How does a small protein take hold of a site that is part strand, part polar loop and part helix? A strand edge offers backbone hydrogen bonds, loops present charged groups, and helices have hydrophobic patches to cover. That is the problem posed by our target, the bacterial putative phosphinothricin acetyltransferase YwnH. Every structure and binding outcome here is a computational estimate, and none has been measured.

Here is the target: MTADTEPVSVEDRRQWFLNHSEKRPLYVKTDEDGNIYGWLSFETFYGRPAYNGTVEMSIYLNQDYRGKGLGSLFLQEAIDLAPSLGIRTLLAFIFGHNEASIRLFKKHGFETWGHLPRIAEMDGSRYDLDILGKEL

And here is our starting minibinder, 90 residues long: QDKLIPVVFPRPKGGSSEEEYLYYLARTIYTILKEFGIDVDKDELYKFKTYKDFKKKVEKILKKNGNNKAAWNVVTQILKLFEAYFKLNQ

Predicted structure:
Amino acid sequence: MTADTEPVSVEDRRQWFLNHSEKRPLYVKTDEDGNIYGWLSFETFYGRPAYNGTVEMSIYLNQDYRGKGLGSLFLQEAIDLAPSLGIRTLLAFIFGHNEASIRLFKKHGFETWGHLPRIAEMDGSRYDLDILGKEL
Amino acid sequence: QDKLIPVVFPRPKGGSSEEEYLYYLARTIYTILKEFGIDVDKDELYKFKTYKDFKKKVEKILKKNGNNKAAWNVVTQILKLFEAYFKLNQ
């Protein structure tokens, strides 16, 4: 879901789009020619008033745009944007085997705050989930 | 010169109308047009009651700015996403 996730289909993403609001918008990233190559989302964590300053952040890049340093630039842009939305804590939920994404987020000041072994199940396999956090 | 553009397609509240839903699409399209240098009267995008009429207006704006291929590209992609993701029944 974070930097390496490809959309499965437009239909599968419909509910995800519907869950965003003015306070926690979805962003698209475009090049100069208007090609959309990435997505940034801030999703409410738990939805209770005590957590209003905390969000789950997700970044997606189209595979044709990966490996070009764009992920680092995009992640920093998201971090810089977050305070204007009233966000004080960023969480990123990254599969534990996604070493590239974990390194990328740690390079930008995220730290491992949690590790949940084998909590995710996809295509008949179980995956660890790392929770990376950053205070702004 | 890459751009980061907010996209808000919130579920309409309270047994929503197509008009309410179109408000958020109009805001997204207005933002895109402005980011790509197309100056439109904000009020001209927010008053449509159907997607069909809204889309016709957007297409007219794009035709008047036909040399702005980047705006065409991003706007048509957003409209396509809206059509696919929301399947308007209203």

The binder's first strand pairs with the target's strand around Val28. Its fourth helix runs past the target's Gly34 loop toward the helix carrying Val10 and Phe17. This design is our first running best.

## Design 1

We begin with glutamine 1 to glycine and tyrosine 85 to leucine, and computed binding goes up. Position 1 gives up a backbone hydrogen bond to the target's Glu32. In the fourth helix, Leu85 keeps tyrosine's packing against target Val10, Arg14 and Phe17, loses Arg13, and adds a backbone hydrogen bond to Arg14. Leucine may fit this patch more comfortably, but we cannot divide the credit. Both replacements carry forward.

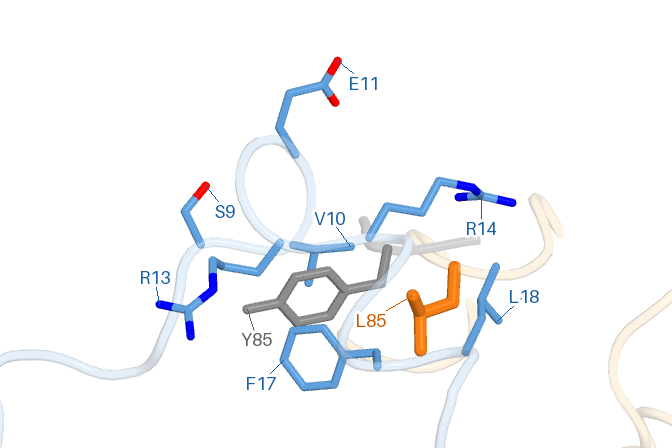
Tyrosine 85 to leucine, with the old side chain gray, the new one orange, and target residues including Val10, Arg14 and Phe17 blue. In every panel, a dashed line is a polar contact in that particular model; only those that persist from model to model count as bonds in the text.

## Design 2

Valine 74 to alanine, also in the fourth helix, is predicted to strengthen binding. Valine lies against target Gly34 and Ile36; alanine loses Ile36 but forms a backbone hydrogen bond with Gly34. The smaller side chain probably lets the helix approach more closely. Elsewhere, binder Gln77 gains a hydrogen bond to the backbone of target Ile36, binder Arg11 gains one with target Leu18, and binder Val8 meets target Pro25. This becomes the running best.

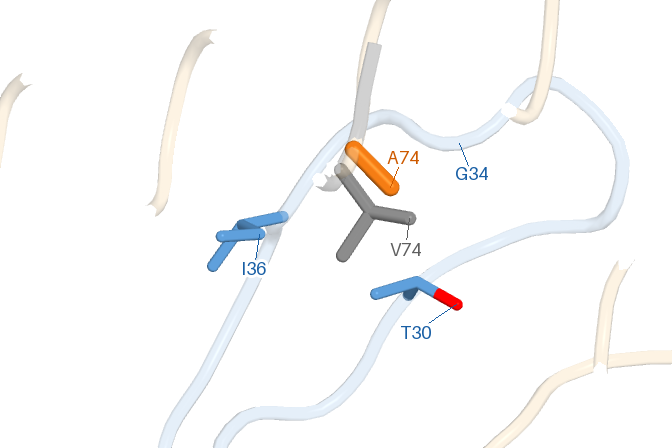
Valine 74 to alanine, beside target Thr30, Gly34 and Ile36.

## Design 3

With isoleucine 5 to valine and arginine 11 to glutamine, the modelled interaction gets weaker. Position 5 keeps its strand pairing with target Val28, while loop position 11 loses its backbone bond to target Leu18 and only grazes Ser21. Either replacement could be responsible, and we keep neither.

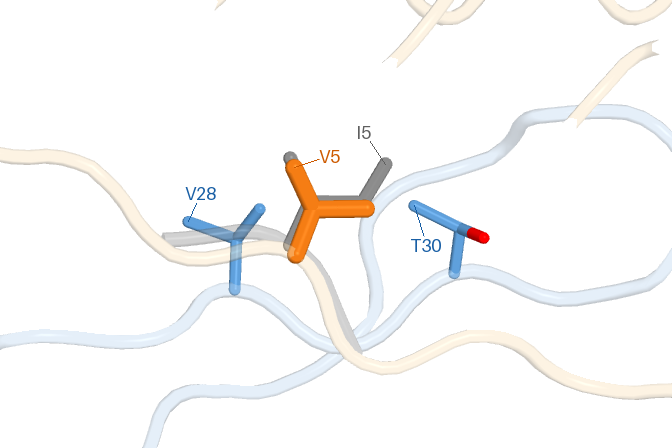
Isoleucine 5 to valine, near target Val28 and Thr30.

## Design 4

Glutamate 20 to glutamine is predicted to be tolerated, with about the same result, so the running best stands. Neither side chain steadily contacts the target from this first-helix position. Yet binder Val8, Arg11 and Arg27 lose their respective contacts with target Pro25, Leu18 and Glu22, while binder Val7 and Val8 gain packing on target Phe17. The lost contacts therefore seem replaceable.

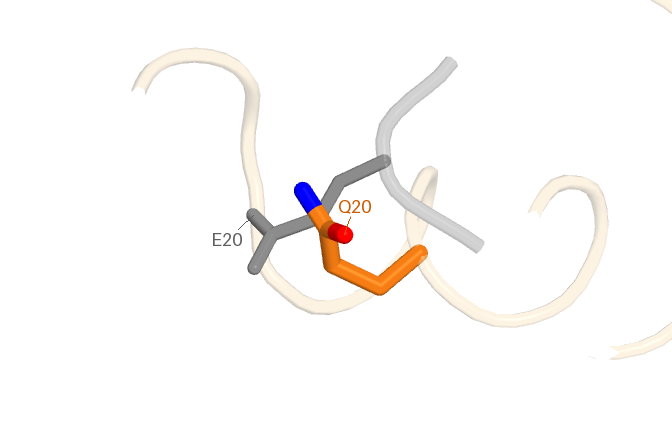
Glutamate 20 to glutamine, with no target residue near enough to draw.

## Design 5

Proline 6 to arginine is inferior by the score. This strand position still rests on target Tyr27, and arginine adds packing on Pro25 plus a salt bridge and a hydrogen bond to Glu22. Why might that not pay? Exposed charges compete with water, and proline's rigid ring may help shape the strand. Proline stays.

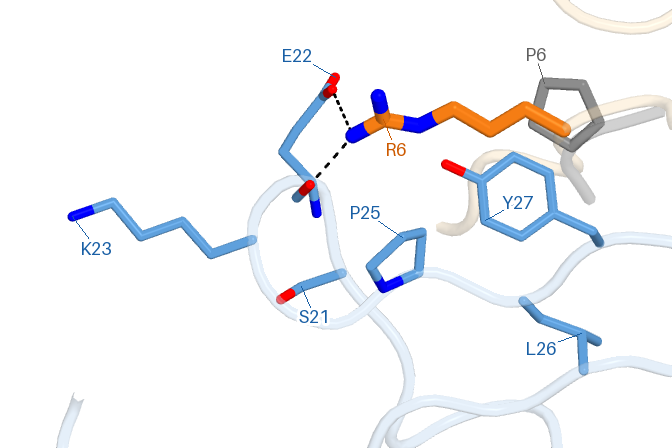
Proline 6 to arginine, with target Glu22, Pro25 and Tyr27.

## Design 6

Next come aspartate 2 to leucine and valine 7 to alanine, and computed binding goes down sharply. These positions flank the binder's strand. Leu2 still touches target Tyr37 but cannot make aspartate's hydrogen bond to it. Ala7 retains the backbone bond to target Leu26, but packs there instead of on Val28. Both ends of the strand may suffer, and the pair is dropped.

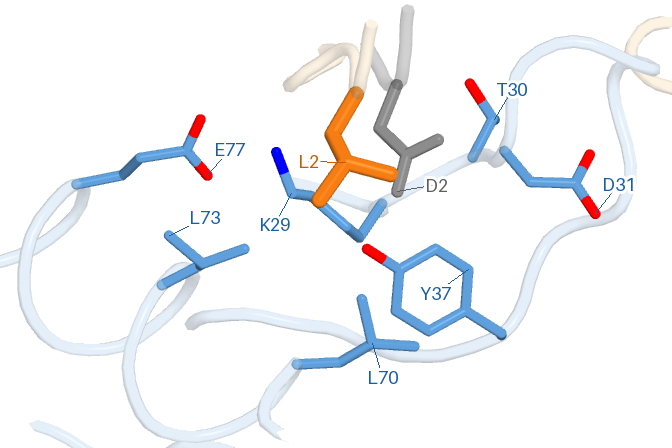
Aspartate 2 to leucine, near target Lys29, Asp31 and Tyr37.

## Design 7

Aspartate 2 to leucine, now with leucine 85 to proline, is predicted to be very damaging. No reliable bound arrangement emerges, so we have no new contacts to inspect. Leu2 cannot hydrogen-bond to target Tyr37 through its side chain, and proline may distort the helix where it meets target Val10 and Phe17. Neither is retained.

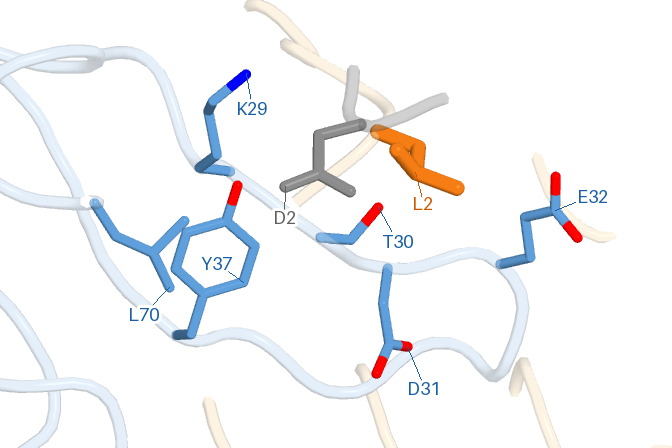
Aspartate 2 to leucine, with target Thr30, Asp31 and Tyr37.

## Design 8

Glutamate 18 to aspartate is predicted to weaken binding, and is set aside. Neither residue has a lasting target contact from the first helix. The binder's contacts with target Pro25 and Leu18 disappear, but they also do so in design 4 without a net cost. The contacts do not explain this result.

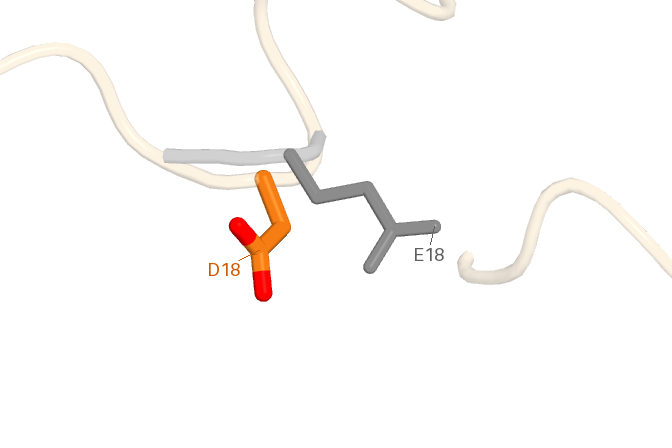
Glutamate 18 to aspartate, with no target residue within drawing range.

## Design 9

When we change proline 6 to leucine and proline 10 to methionine, computed binding goes down. Leu6 keeps target Tyr27 and adds Pro25, while Met10 loses proline's faint touch on target Leu18 and His20. Binder Val8, between them, leaves target Ser21 and Pro25. Removing two prolines may loosen this stretch, and the running best keeps both.

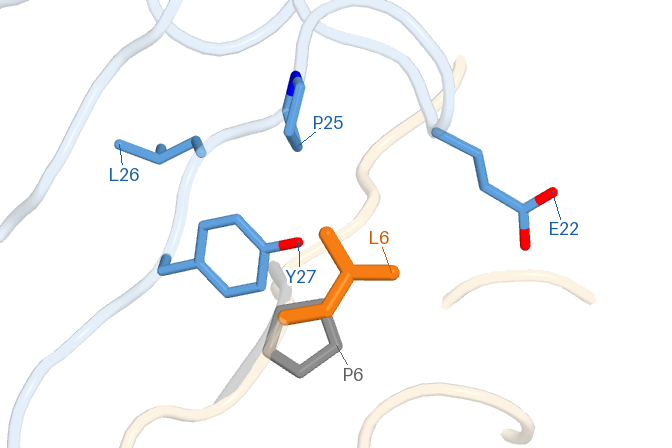
Proline 6 to leucine, beside target Pro25 and Tyr27.

## Design 10

Isoleucine 5 to leucine makes the modelled interaction weaker. The backbone bond to target Val28 survives, so direct contacts offer little explanation. Isoleucine branches next to the backbone, which generally favors a strand, and leucine may support that shape less well. We stay with isoleucine.

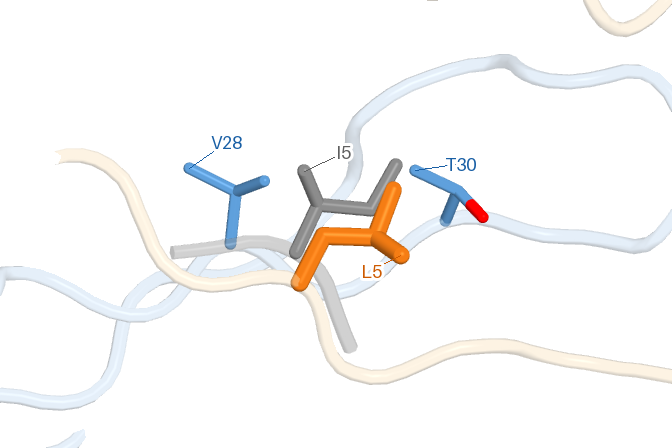
Isoleucine 5 to leucine, next to target Val28 and Thr30.

## Design 11

Isoleucine 5 to tyrosine with asparagine 73 to lysine is far inferior by the score. Tyr5 keeps the strand pairing and adds packing on target Val28 and Thr30, with a hydrogen bond to Thr30. In the fourth helix, Lys73 trades a hydrogen bond to the backbone of target Asp33 for one to Asn35. That trade or tyrosine's bulk could be the cost, and neither goes forward.

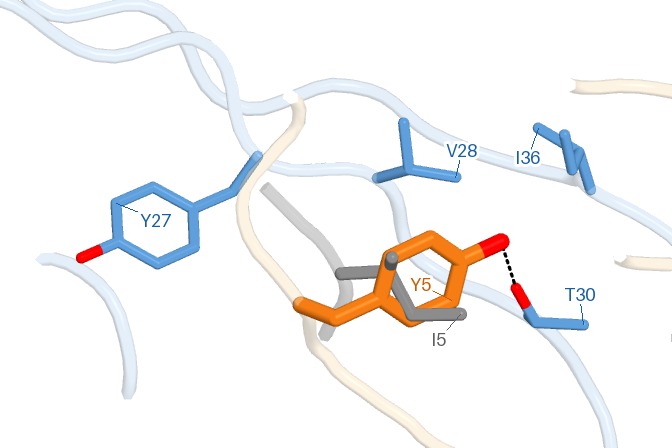
Isoleucine 5 to tyrosine, among target Tyr27, Val28, Thr30 and Ile36.

## Design 12

Arginine 11 to tryptophan is predicted to weaken binding greatly. Tryptophan leans on target Ser21 in place of the backbone bond to Leu18. Since design 4 manages without that bond, the trouble may lie in putting a bulky, uncharged ring by a polar target loop. Arginine remains.

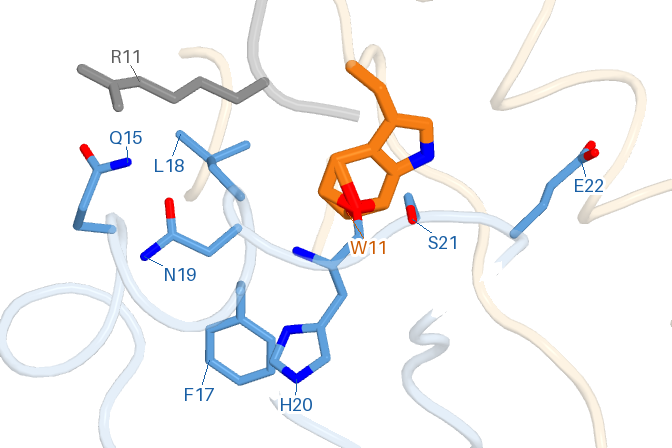
Arginine 11 to tryptophan, near target Leu18, Ser21 and Glu22.

## Design 13

With leucine 4 to alanine, computed binding goes down steeply. From the binder's strand, leucine reaches target Tyr27, Phe74 and Glu77, whereas alanine merely brushes Tyr27, Val28 and Lys29. A methyl group seems too small to cover this largely hydrophobic patch, and we discard it.

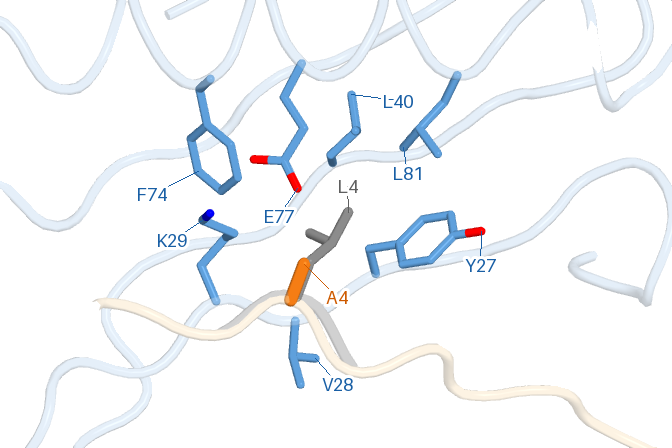
Leucine 4 to alanine, facing target Tyr27, Phe74 and Glu77.

## Design 14

Valine 8 to proline makes the modelled interaction much weaker. Valine sits against target Ser21 and Pro25, while proline only skims Glu22. Besides losing that packing, proline may bend the binder's loop unfavorably just beyond the paired strand. The running best is unchanged.

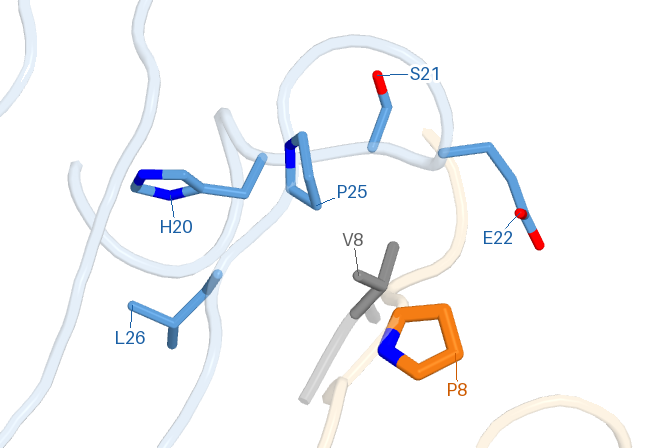
Valine 8 to proline, by target Ser21, Glu22 and Pro25.

## Design 15

Leucine 4 to valine is predicted to be damaging, and is not kept. Valine contacts target Tyr27 and Lys29 but no longer reaches Phe74 or Glu77. The penalty is smaller than alanine's, which suggests that reach matters here: leucine, then valine, then alanine.

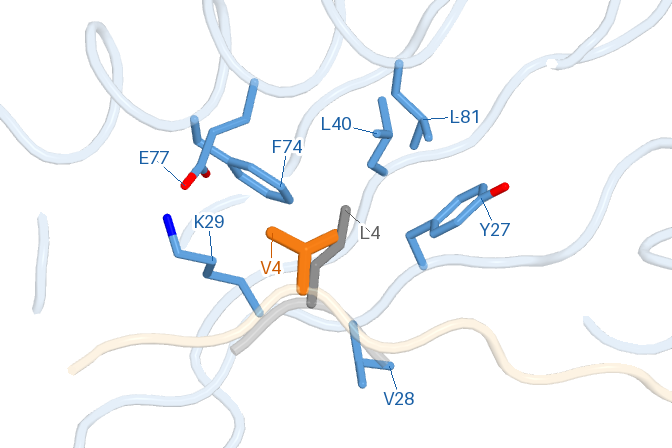
Leucine 4 to valine, with target Tyr27, Lys29 and Phe74.

## Design 16

Lysine 3 to arginine with alanine 74 to aspartate is predicted to weaken binding severely, and the binder cannot be placed with confidence. In the running best, these positions make backbone bonds to target Thr30 and Gly34, respectively. A carboxylate crowded against that acidic target loop is a plausible cause, though the arginine is not tested alone. Both are dropped.

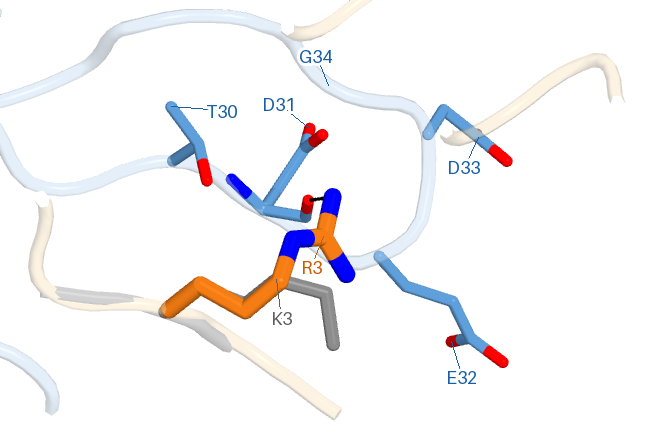
Lysine 3 to arginine, near target Thr30, Asp31 and Glu32.

## Design 17

Phenylalanine 9 to tyrosine with phenylalanine 86 to methionine is markedly inferior by the score. Loop position 9 has only glancing target contacts either way, while Met86, in the fourth helix, loses the ring's packing on target Leu18. That loss may matter, as may tyrosine's added hydroxyl. Both phenylalanines stay.

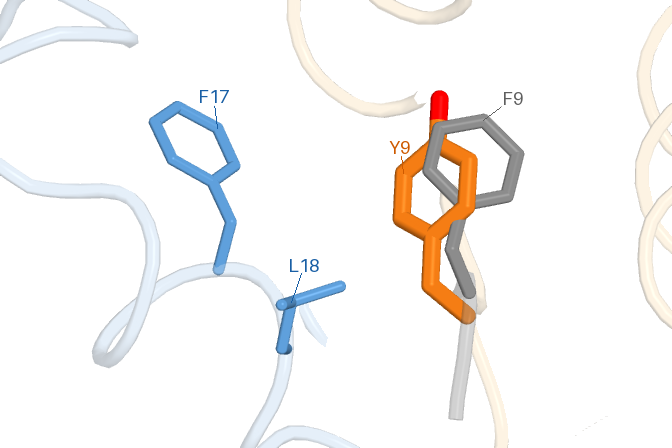
Phenylalanine 9 to tyrosine, beside target Phe17 and Leu18.

## What this target asks for

The overall best is design 2, carrying glutamine 1 to glycine, valine 74 to alanine and tyrosine 85 to leucine. Its computed binding is far better than the starting design's, and its interface is confidently predicted.

Its sequence is: GDKLIPVVFPRPKGGSSEEEYLYYLARTIYTILKEFGIDVDKDELYKFKTYKDFKKKVEKILKKNGNNKAAWNAVTQILKLFEALFKLNQ

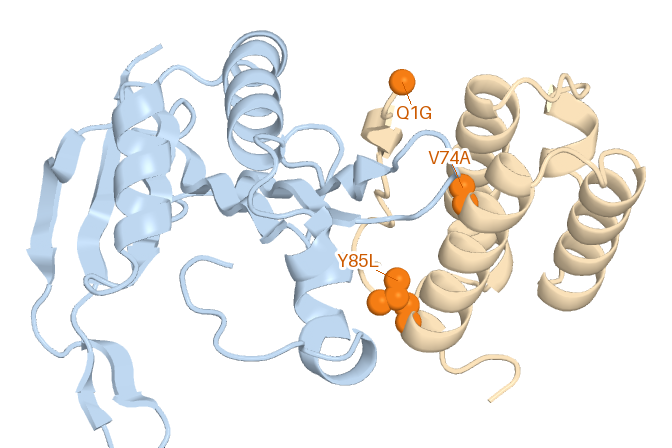
The final complex, with the target pale blue, the binder pale orange, and side chains that differ from the start as orange spheres.

The predictions favor a binder whose positions 3, 5 and 7 pair by backbone with target Thr30, Val28 and Leu26. Along that stretch they prefer leucine at 4, long enough to reach target Phe74, strand-friendly isoleucine at 5, rigid proline at 6 and valine at 8. Aspartate at 2, bonding to target Tyr37, and valine at 7 also look useful, though that evidence comes from paired replacements.

On the fourth helix, they favor a small alanine at 74 against target Gly34, flanked in the best design by the binder's hydrogen-bonding Asn73 and Gln77. Farther along, hydrophobic Leu81, Leu85 and Phe86 cover the target's Val10, Phe17 and Leu18.

They argue against shortening position 4, proline at 8 and tryptophan at 11, and less certainly against charge at 74 or proline at 85. Extra contacts alone do not ensure stronger predicted binding: each side chain apparently has to suit both the target's surface and the backbone that carries it.